The target, CysO-cysteine peptidase: MSDAEGPAAGATRPLEIPRAHCEAMIAHCRAESPLECCGLLGGRSPRVSAFFALPNVAAQGETRYEADPIAVIEAARTLREEGKEILAIYHSHPRWQAIPSRTDLELNYWGEMPRIIVSLLSEPPEIRAWRLDPESFEELPWTLIESDG

The starting design, an 86-residue minibinder: RQEEVIRALERLAEEGNEDAKFLAIIVKEAVHYLKRLKRKAEETGSPEPLREFKRELKRYKKAFLDYVPDEPELQRLIDEFMKSLN

Structure prediction before any mutation:
């Protein structure tokens, strides 16, 4: 975490996610369905500029996700080399709405980092962002950006 | 032993060490996953789950050795964590 830029932007600035990365998350989720999929979005807050599809190593992968910690380490290293940080974690609900489950709250090791959930329950797929607390969750706004820049 | 490493990393994180903060997250996730694989191997008693556990353990040891920041205290804690996995 960089001290130089942290508090000036505010903890609640909406993530700016390029259409290409939204499409990449959706494509990843469709490819893994009916298994949950997961991954990371990185960049410089609030602009997402990096996407990492990660292996789901959960035992009951249709209703749970567990990102491979080795892949997380590798993604973090890549981001650090580029002067970027992890901005959000995403996972999918192939057969459920884009709302956190009790398990999502109980196994949240990432604190207040935004959690993105992609639901394949509807067409087009729904993408929602959340802040997770141990006993509750709050929806976060985010912005789709159309520029390829 | 794993809990001792986690608590030490969390203490360093509370003191402002961002590398320790990230390592604490990853160690906790690895412990959760590896304990589940070990339990599966113990419950089934067949050779394949045990081979999976050993394969994943070797992968995790390599990844942590390749990652550890150039900070002696963090290196010592991760070395202790790796020993706890044997």
């Amino acid at each position: 975490m960089s001290d130089a830029e942290g508090p000036a932007a505010g903890a609640t600035r909406p993530l700016e996610i390029p259409r290409a990365h939204c499409e990449a998350m959706i494509a990843h989720c469709r490819a893994e369905s009916p298994l949950e999929c997961c991954g990371l979005l990185g960049g410089r807050s609030p602009r997402v500029s990096a996407f990492f599809a990660l292996p789901n190593v959960a035992a009951q992968g249709e209703t749970r996700y567990e990102a491979d910690p080795i892949a997380v380490i590798e993604a973090a290293r890549t981001l650090r080399e580029e002067g970027k940080e992890i901005l959000a974690i995403y996972h999918s609900h192939p057969r459920w709405q884009a709302i956190p489950s009790r398990t999502d709250l109980e196994l949240n090791y990432w604190g207040e980092m935004p959690r993105i959930i992609v639901s394949l329950l509807s067409e087009p797929p729904e993408i929602r962002a959340w802040r997770l607390d141990p006993e509750s969750f709050e929806e976060l706004p985010w912005t789709l950006i159309e520029s390829d820049g | 032993r794993q809990e001792e490493v986690i608590r030490a990393l969390e203490r360093l994180a509370e003191e402002g060490n961002e590398d320790a903060k990230f390592l604490a997250i990853i160690v906790k996730e690895a412990v959760h996953y590896l304990k589940r694989l070990k339990r599966k191997a113990e419950e089934t008693g067949s050779p394949e789950p045990l081979r999976e556990f050993k394969r994943e353990l070797k992968r995790y040891k390599k990844a942590f050795l390749d990652y550890v920041p150039d900070e002696p205290e963090l290196q010592r804690l991760i070395d202790e964590f790796m020993k706890s996995l044997n």

The site centred on a helical stretch of the target, where nonpolar P69, I70, V72, I73 and A76 lay beside charged E74, R77 and R80. Target strands added E66, A67 and I86, and loops added V57, Y109 and W110. The binder faced this surface with its second and third helices. Every structure and outcome described here was computed, and none was measured.

The first trial made the change E18Y in the binder's second helix, where the glutamate had no stable contact with the target. It ranked about level with the start, which remained the running best. The tyrosine only grazed target E85, and a new contact between binder Y67 and target R80 brought no evident benefit.

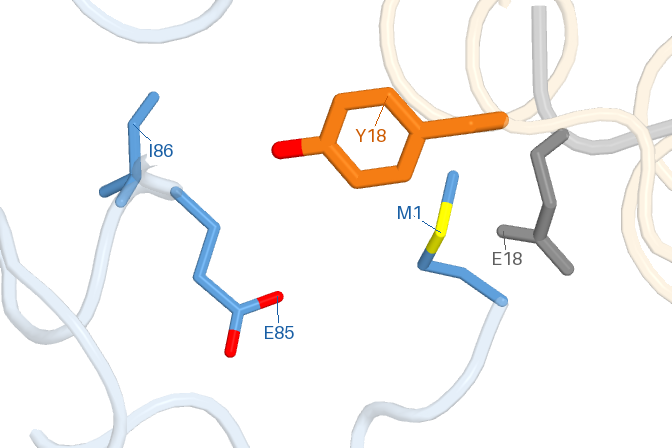
E18Y, with the old side chain in gray, the new one in orange, and target M1, E85 and I86 in blue. The close-ups each come from a single predicted structure, whose polar contacts are dashed; a bond that most other predictions lack is treated as absent in the text.

E18L replaced the same unengaged glutamate with leucine. The change was predicted to be harmless, but was not kept. Leucine found no lasting partner either, suggesting that position 18 lay too far out to matter.

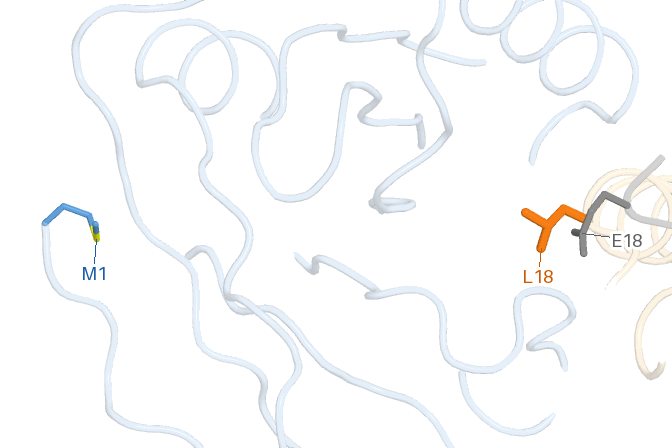
E18L, shown with target M1.

Binder D19 formed a salt bridge with target R80, and D19E lengthened it by one carbon. The ranking hardly moved. Glutamate made the same bridge, probably because the flexible arginine could meet either acid.

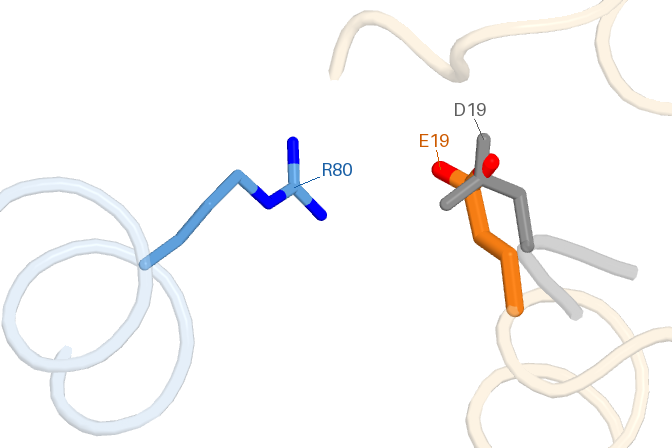
D19E, shown with target R80.

In the third helix, Y67E replaced a tyrosine that lay against target I73 and R77 and hydrogen-bonded to R80. By the score, the variant was comparable to the start. Glutamate still touched I73 and R77, and its new salt bridge with R77 may have offset the lost hydrogen bond.

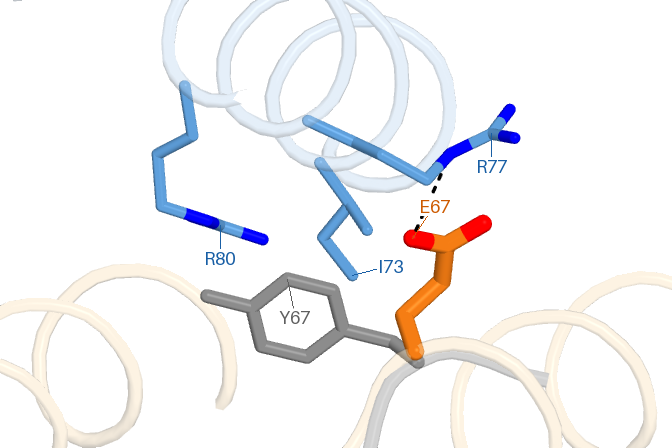
Y67E, shown with target I73, R77 and R80.

D66L substituted leucine for an aspartate that only brushed target R77. This was predicted to be neutral. Leucine made equally slight contact, so its nonpolar surface presumably went unused.

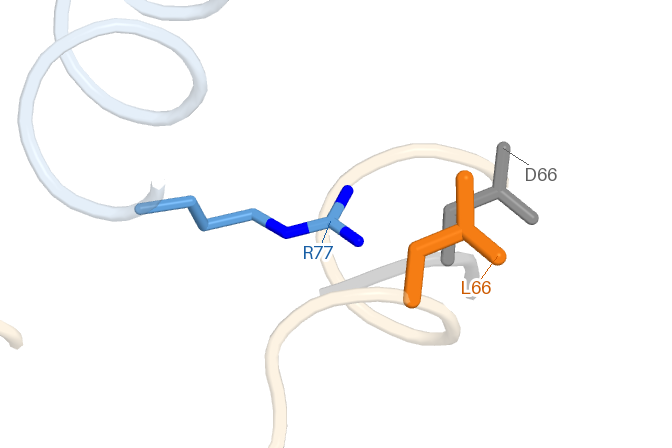
D66L, shown with target R77.

Y60H put histidine in place of a third-helix tyrosine that rested on target P69 and I70. It ranked far better and became the running best. Histidine touched I70 and E74, and the interface rearranged: binder A30 and F53 now met target P69, and F53 also reached I70, while binder I26 left target I73 and binder R59 left target I70. The smaller ring may have let both helices settle more snugly around the proline. A change can thus matter through the contacts it allows other residues to make.

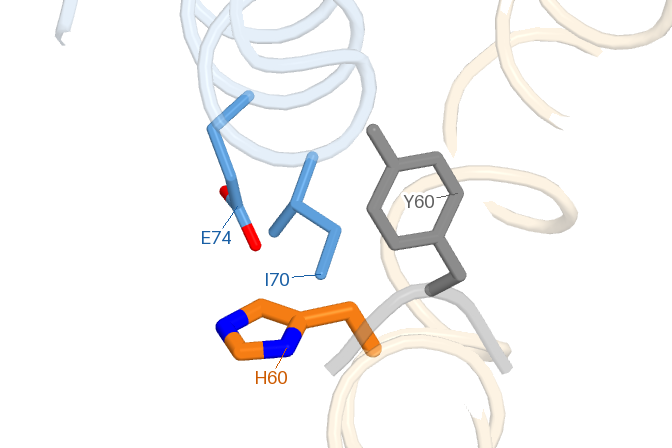
Y60H, with the old binder laid onto the new pose and target I70 and E74 drawn.

With H60 carried forward, D19N removed the charge from the binder aspartate paired with target R80. The result ranked alongside the running best. Asparagine hydrogen-bonded to R80, which, together with D19E, suggested that a polar partner was enough here.

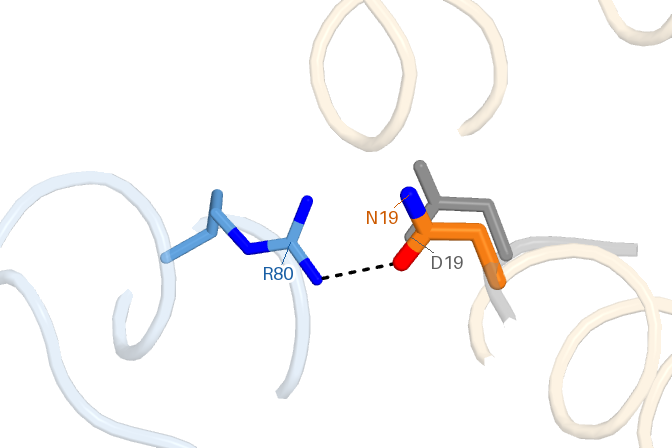
D19N, shown with target R80.

R36K exchanged one positive residue for another in the second helix, where the arginine formed a salt bridge with target E66. The variant was inferior by the score and was set aside. Lysine kept the bridge and lay against E66, so the contacts did not readily explain the loss. Arginine's broad, flat end group may have offered better hydrogen-bond geometry.

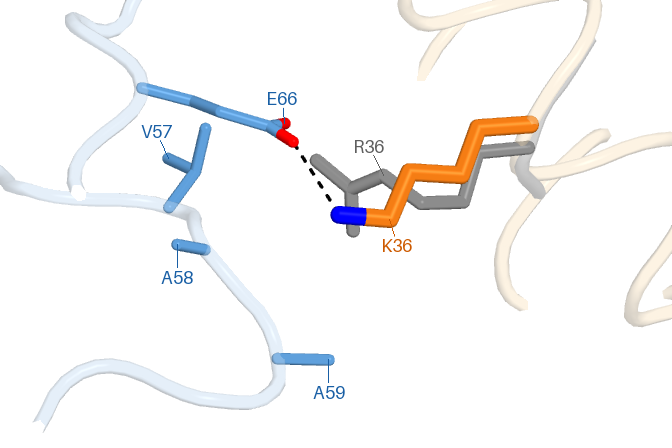
R36K, shown with target V57, A58, A59 and E66.

A63T enlarged a third-helix alanine nestled among target I73, E74 and R77. The change was predicted to be harmless, with no gain. Threonine kept the same neighbours, although binder D66 lost a salt bridge to R77. There appeared to be room for a slightly larger side chain.

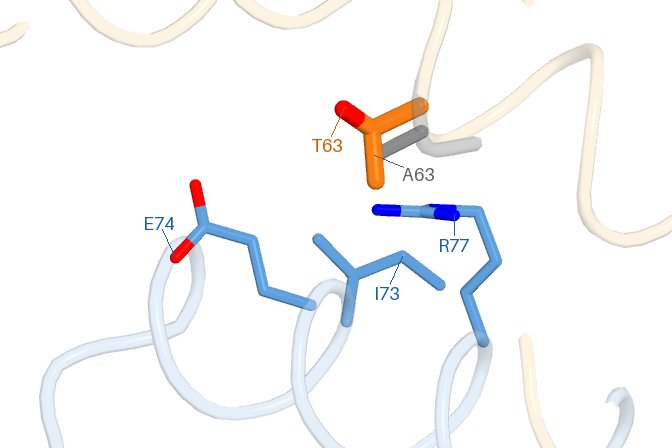
A63T, shown with target I73, E74 and R77.

Binder I25 leaned on the target's aromatic loop residues Y109 and W110, and I25T made it smaller and more polar. It ranked much the same. Threonine touched both residues and hydrogen-bonded to the Y109 backbone, perhaps making up for its reduced nonpolar surface. Elsewhere, binder K62 came near the similarly charged target R77.

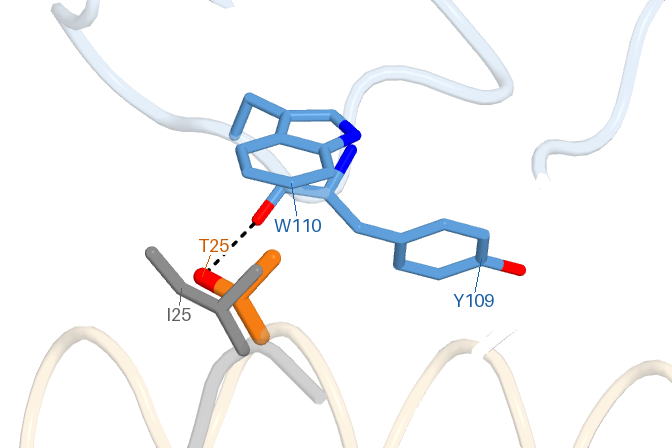
I25T, shown with target Y109 and W110.

F64D placed an aspartate in the third helix, where phenylalanine had pressed against target I73. It ranked far worse. Aspartate scarcely reached I73, binder A30 and F53 lost target P69, and binder I25 lost target Y109. New contacts from binder I26 to target I73 and binder Y33 to target P69 did not compensate. A short, charged group probably suited this nonpolar patch poorly, since burying a charge strips it of water.

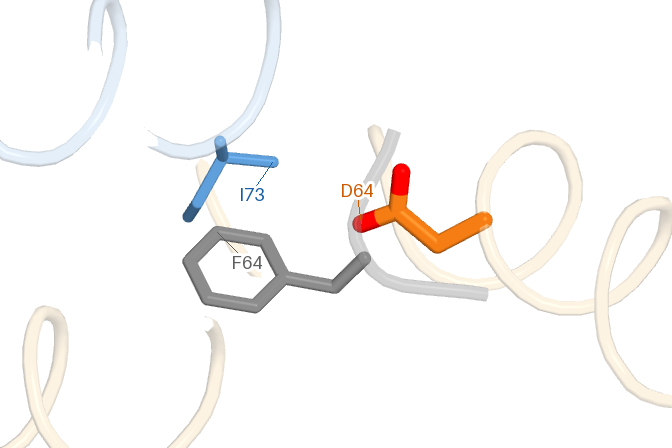
F64D, shown with target I73.

K62D reversed the charge of a third-helix lysine that lay just within reach of target R77. The predicted effect was negligible. Aspartate remained just as marginal, and an opposite charge likely offered little without a close pairing.

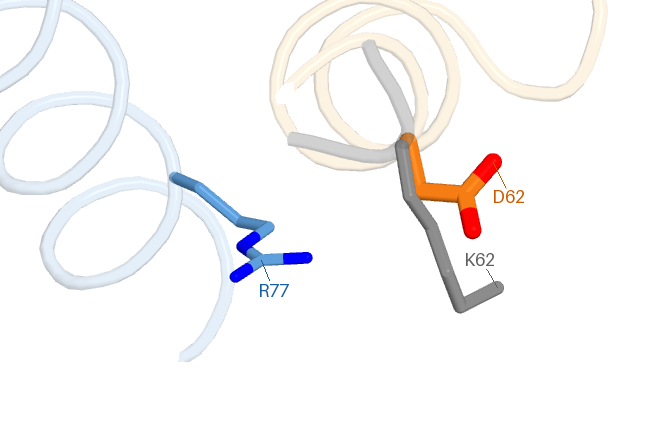
K62D, shown with target R77.

A30W introduced tryptophan where a second-helix alanine sat against target P69. This was predicted to be very harmful. Tryptophan still touched the proline, but binder F53 lost P69 and I70, and binder L57 lost I70, even as binder I26 and Y67 gained contacts with target I73 and R77, respectively. The bulky ring probably wedged part of the third helix away from the target.

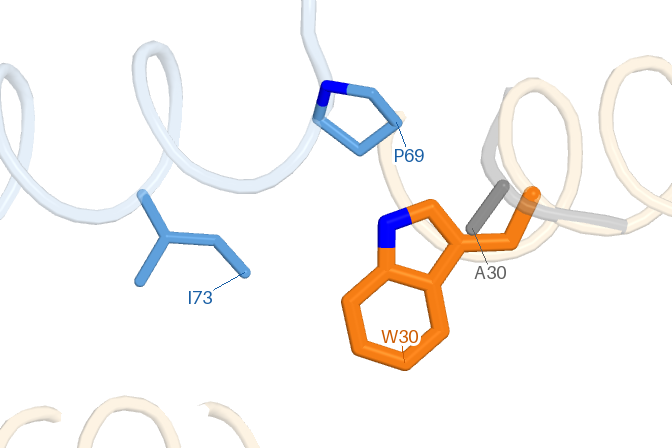
A30W, shown with target P69 and I73.

I26V trimmed one carbon from a second-helix isoleucine that touched target V72 in the running best. The variant was superior by the score, making Y60H+I26V the running best. Valine contacted target P69 instead. The shorter branched side chain may have fitted more comfortably beside the proline while keeping the patch nonpolar.

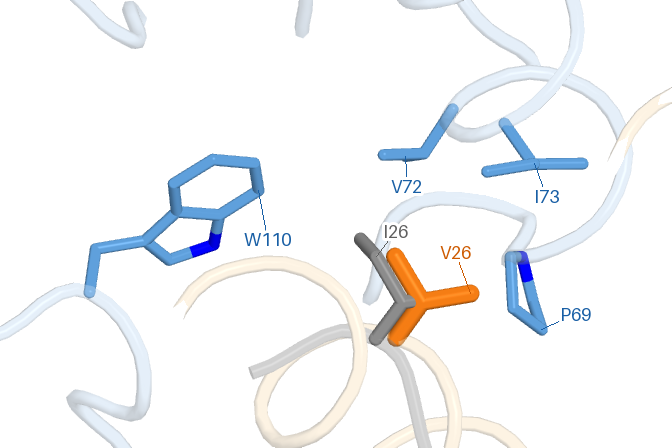
I26V, shown with target P69, V72, I73 and W110.

One helical turn along, E29M replaced a binder glutamate that lay against target Y109 and hydrogen-bonded to W110. The change was predicted to be helpful and was added to the running best. Methionine made close contact with target A67, Y109 and W110, and binder H32 gained a hydrogen bond to Y109. A flexible nonpolar chain plausibly suited these aromatic surroundings better than a charged one, even at the cost of the bond to W110.

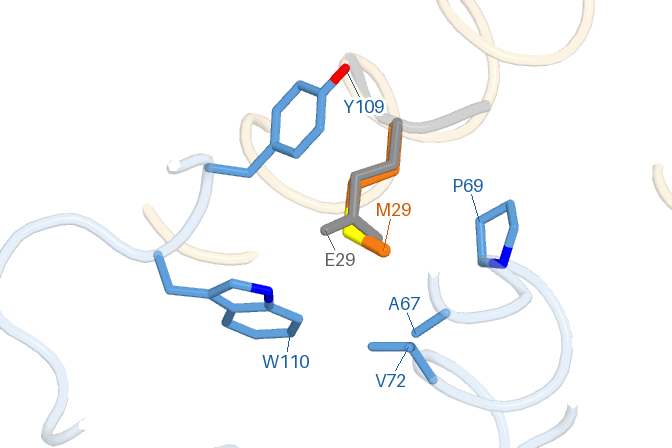
E29M, shown with target A67, P69, V72, Y109 and W110.

E56A shortened a third-helix glutamate that only skimmed target I70. It ranked about even with the running best and was not adopted. Alanine also made only glancing contact, so this position seemed to contribute little.

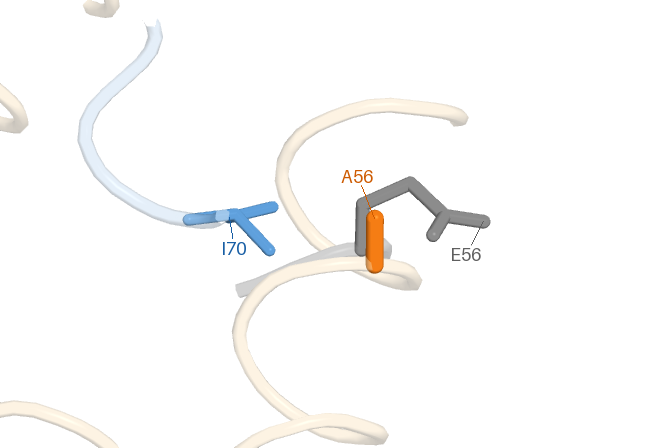
E56A, shown with target I70.

Y33F removed the hydroxyl from a second-helix tyrosine resting on target V57. By the score, the variant was neither superior nor inferior. Phenylalanine preserved the contact, implying that the ring was sufficient.

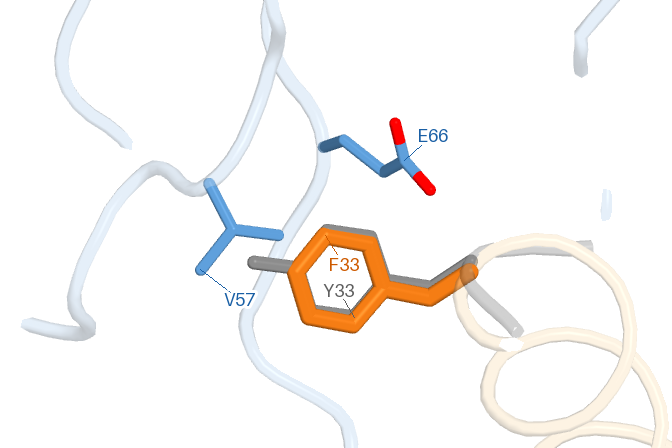
Y33F, shown with target V57 and E66.

The best design overall, Y60H+I26V+E29M, ranked far better than the start: RQEEVIRALERLAEEGNEDAKFLAIVVKMAVHYLKRLKRKAEETGSPEPLREFKRELKRHKKAFLDYVPDEPELQRLIDEFMKSLN

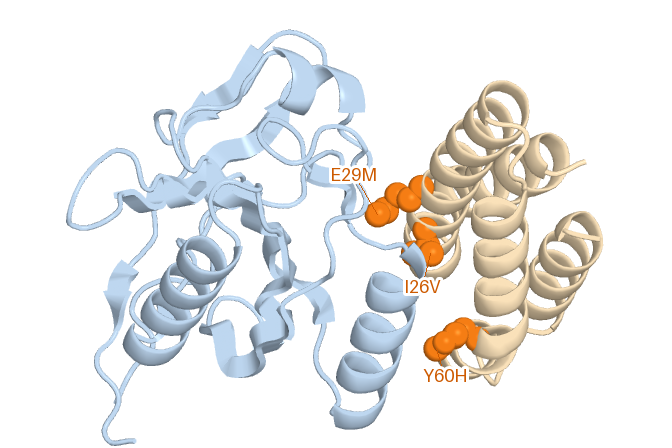
The whole final complex, with the target in pale blue, the binder in pale orange, and side chains that differ from the start as orange spheres.

For this target, the predictions favored a close nonpolar fit around P69, I70 and I73. On the binder, that meant compact side chains at 26 and 30, histidine over tyrosine at 60, and large hydrophobic residues alongside them: F64 and, judging from contacts alone, F22, F53 and L57. Beside target Y109 and W110, methionine was preferred to glutamate at binder position 29, while position 25 accepted isoleucine or threonine.

Around that core, the predictions favored arginine over lysine at binder position 36, facing target E66. Any of the polar residues tried at 19 served opposite target R80, as did either aromatic ring at 33 against target V57. The changes tried at binder positions 18, 56, 62, 63, 66 and 67 made little difference. The main things to avoid, for predicted binding, were a bulky side chain at 30 and a short, charged one in place of the hydrophobic ring at 64.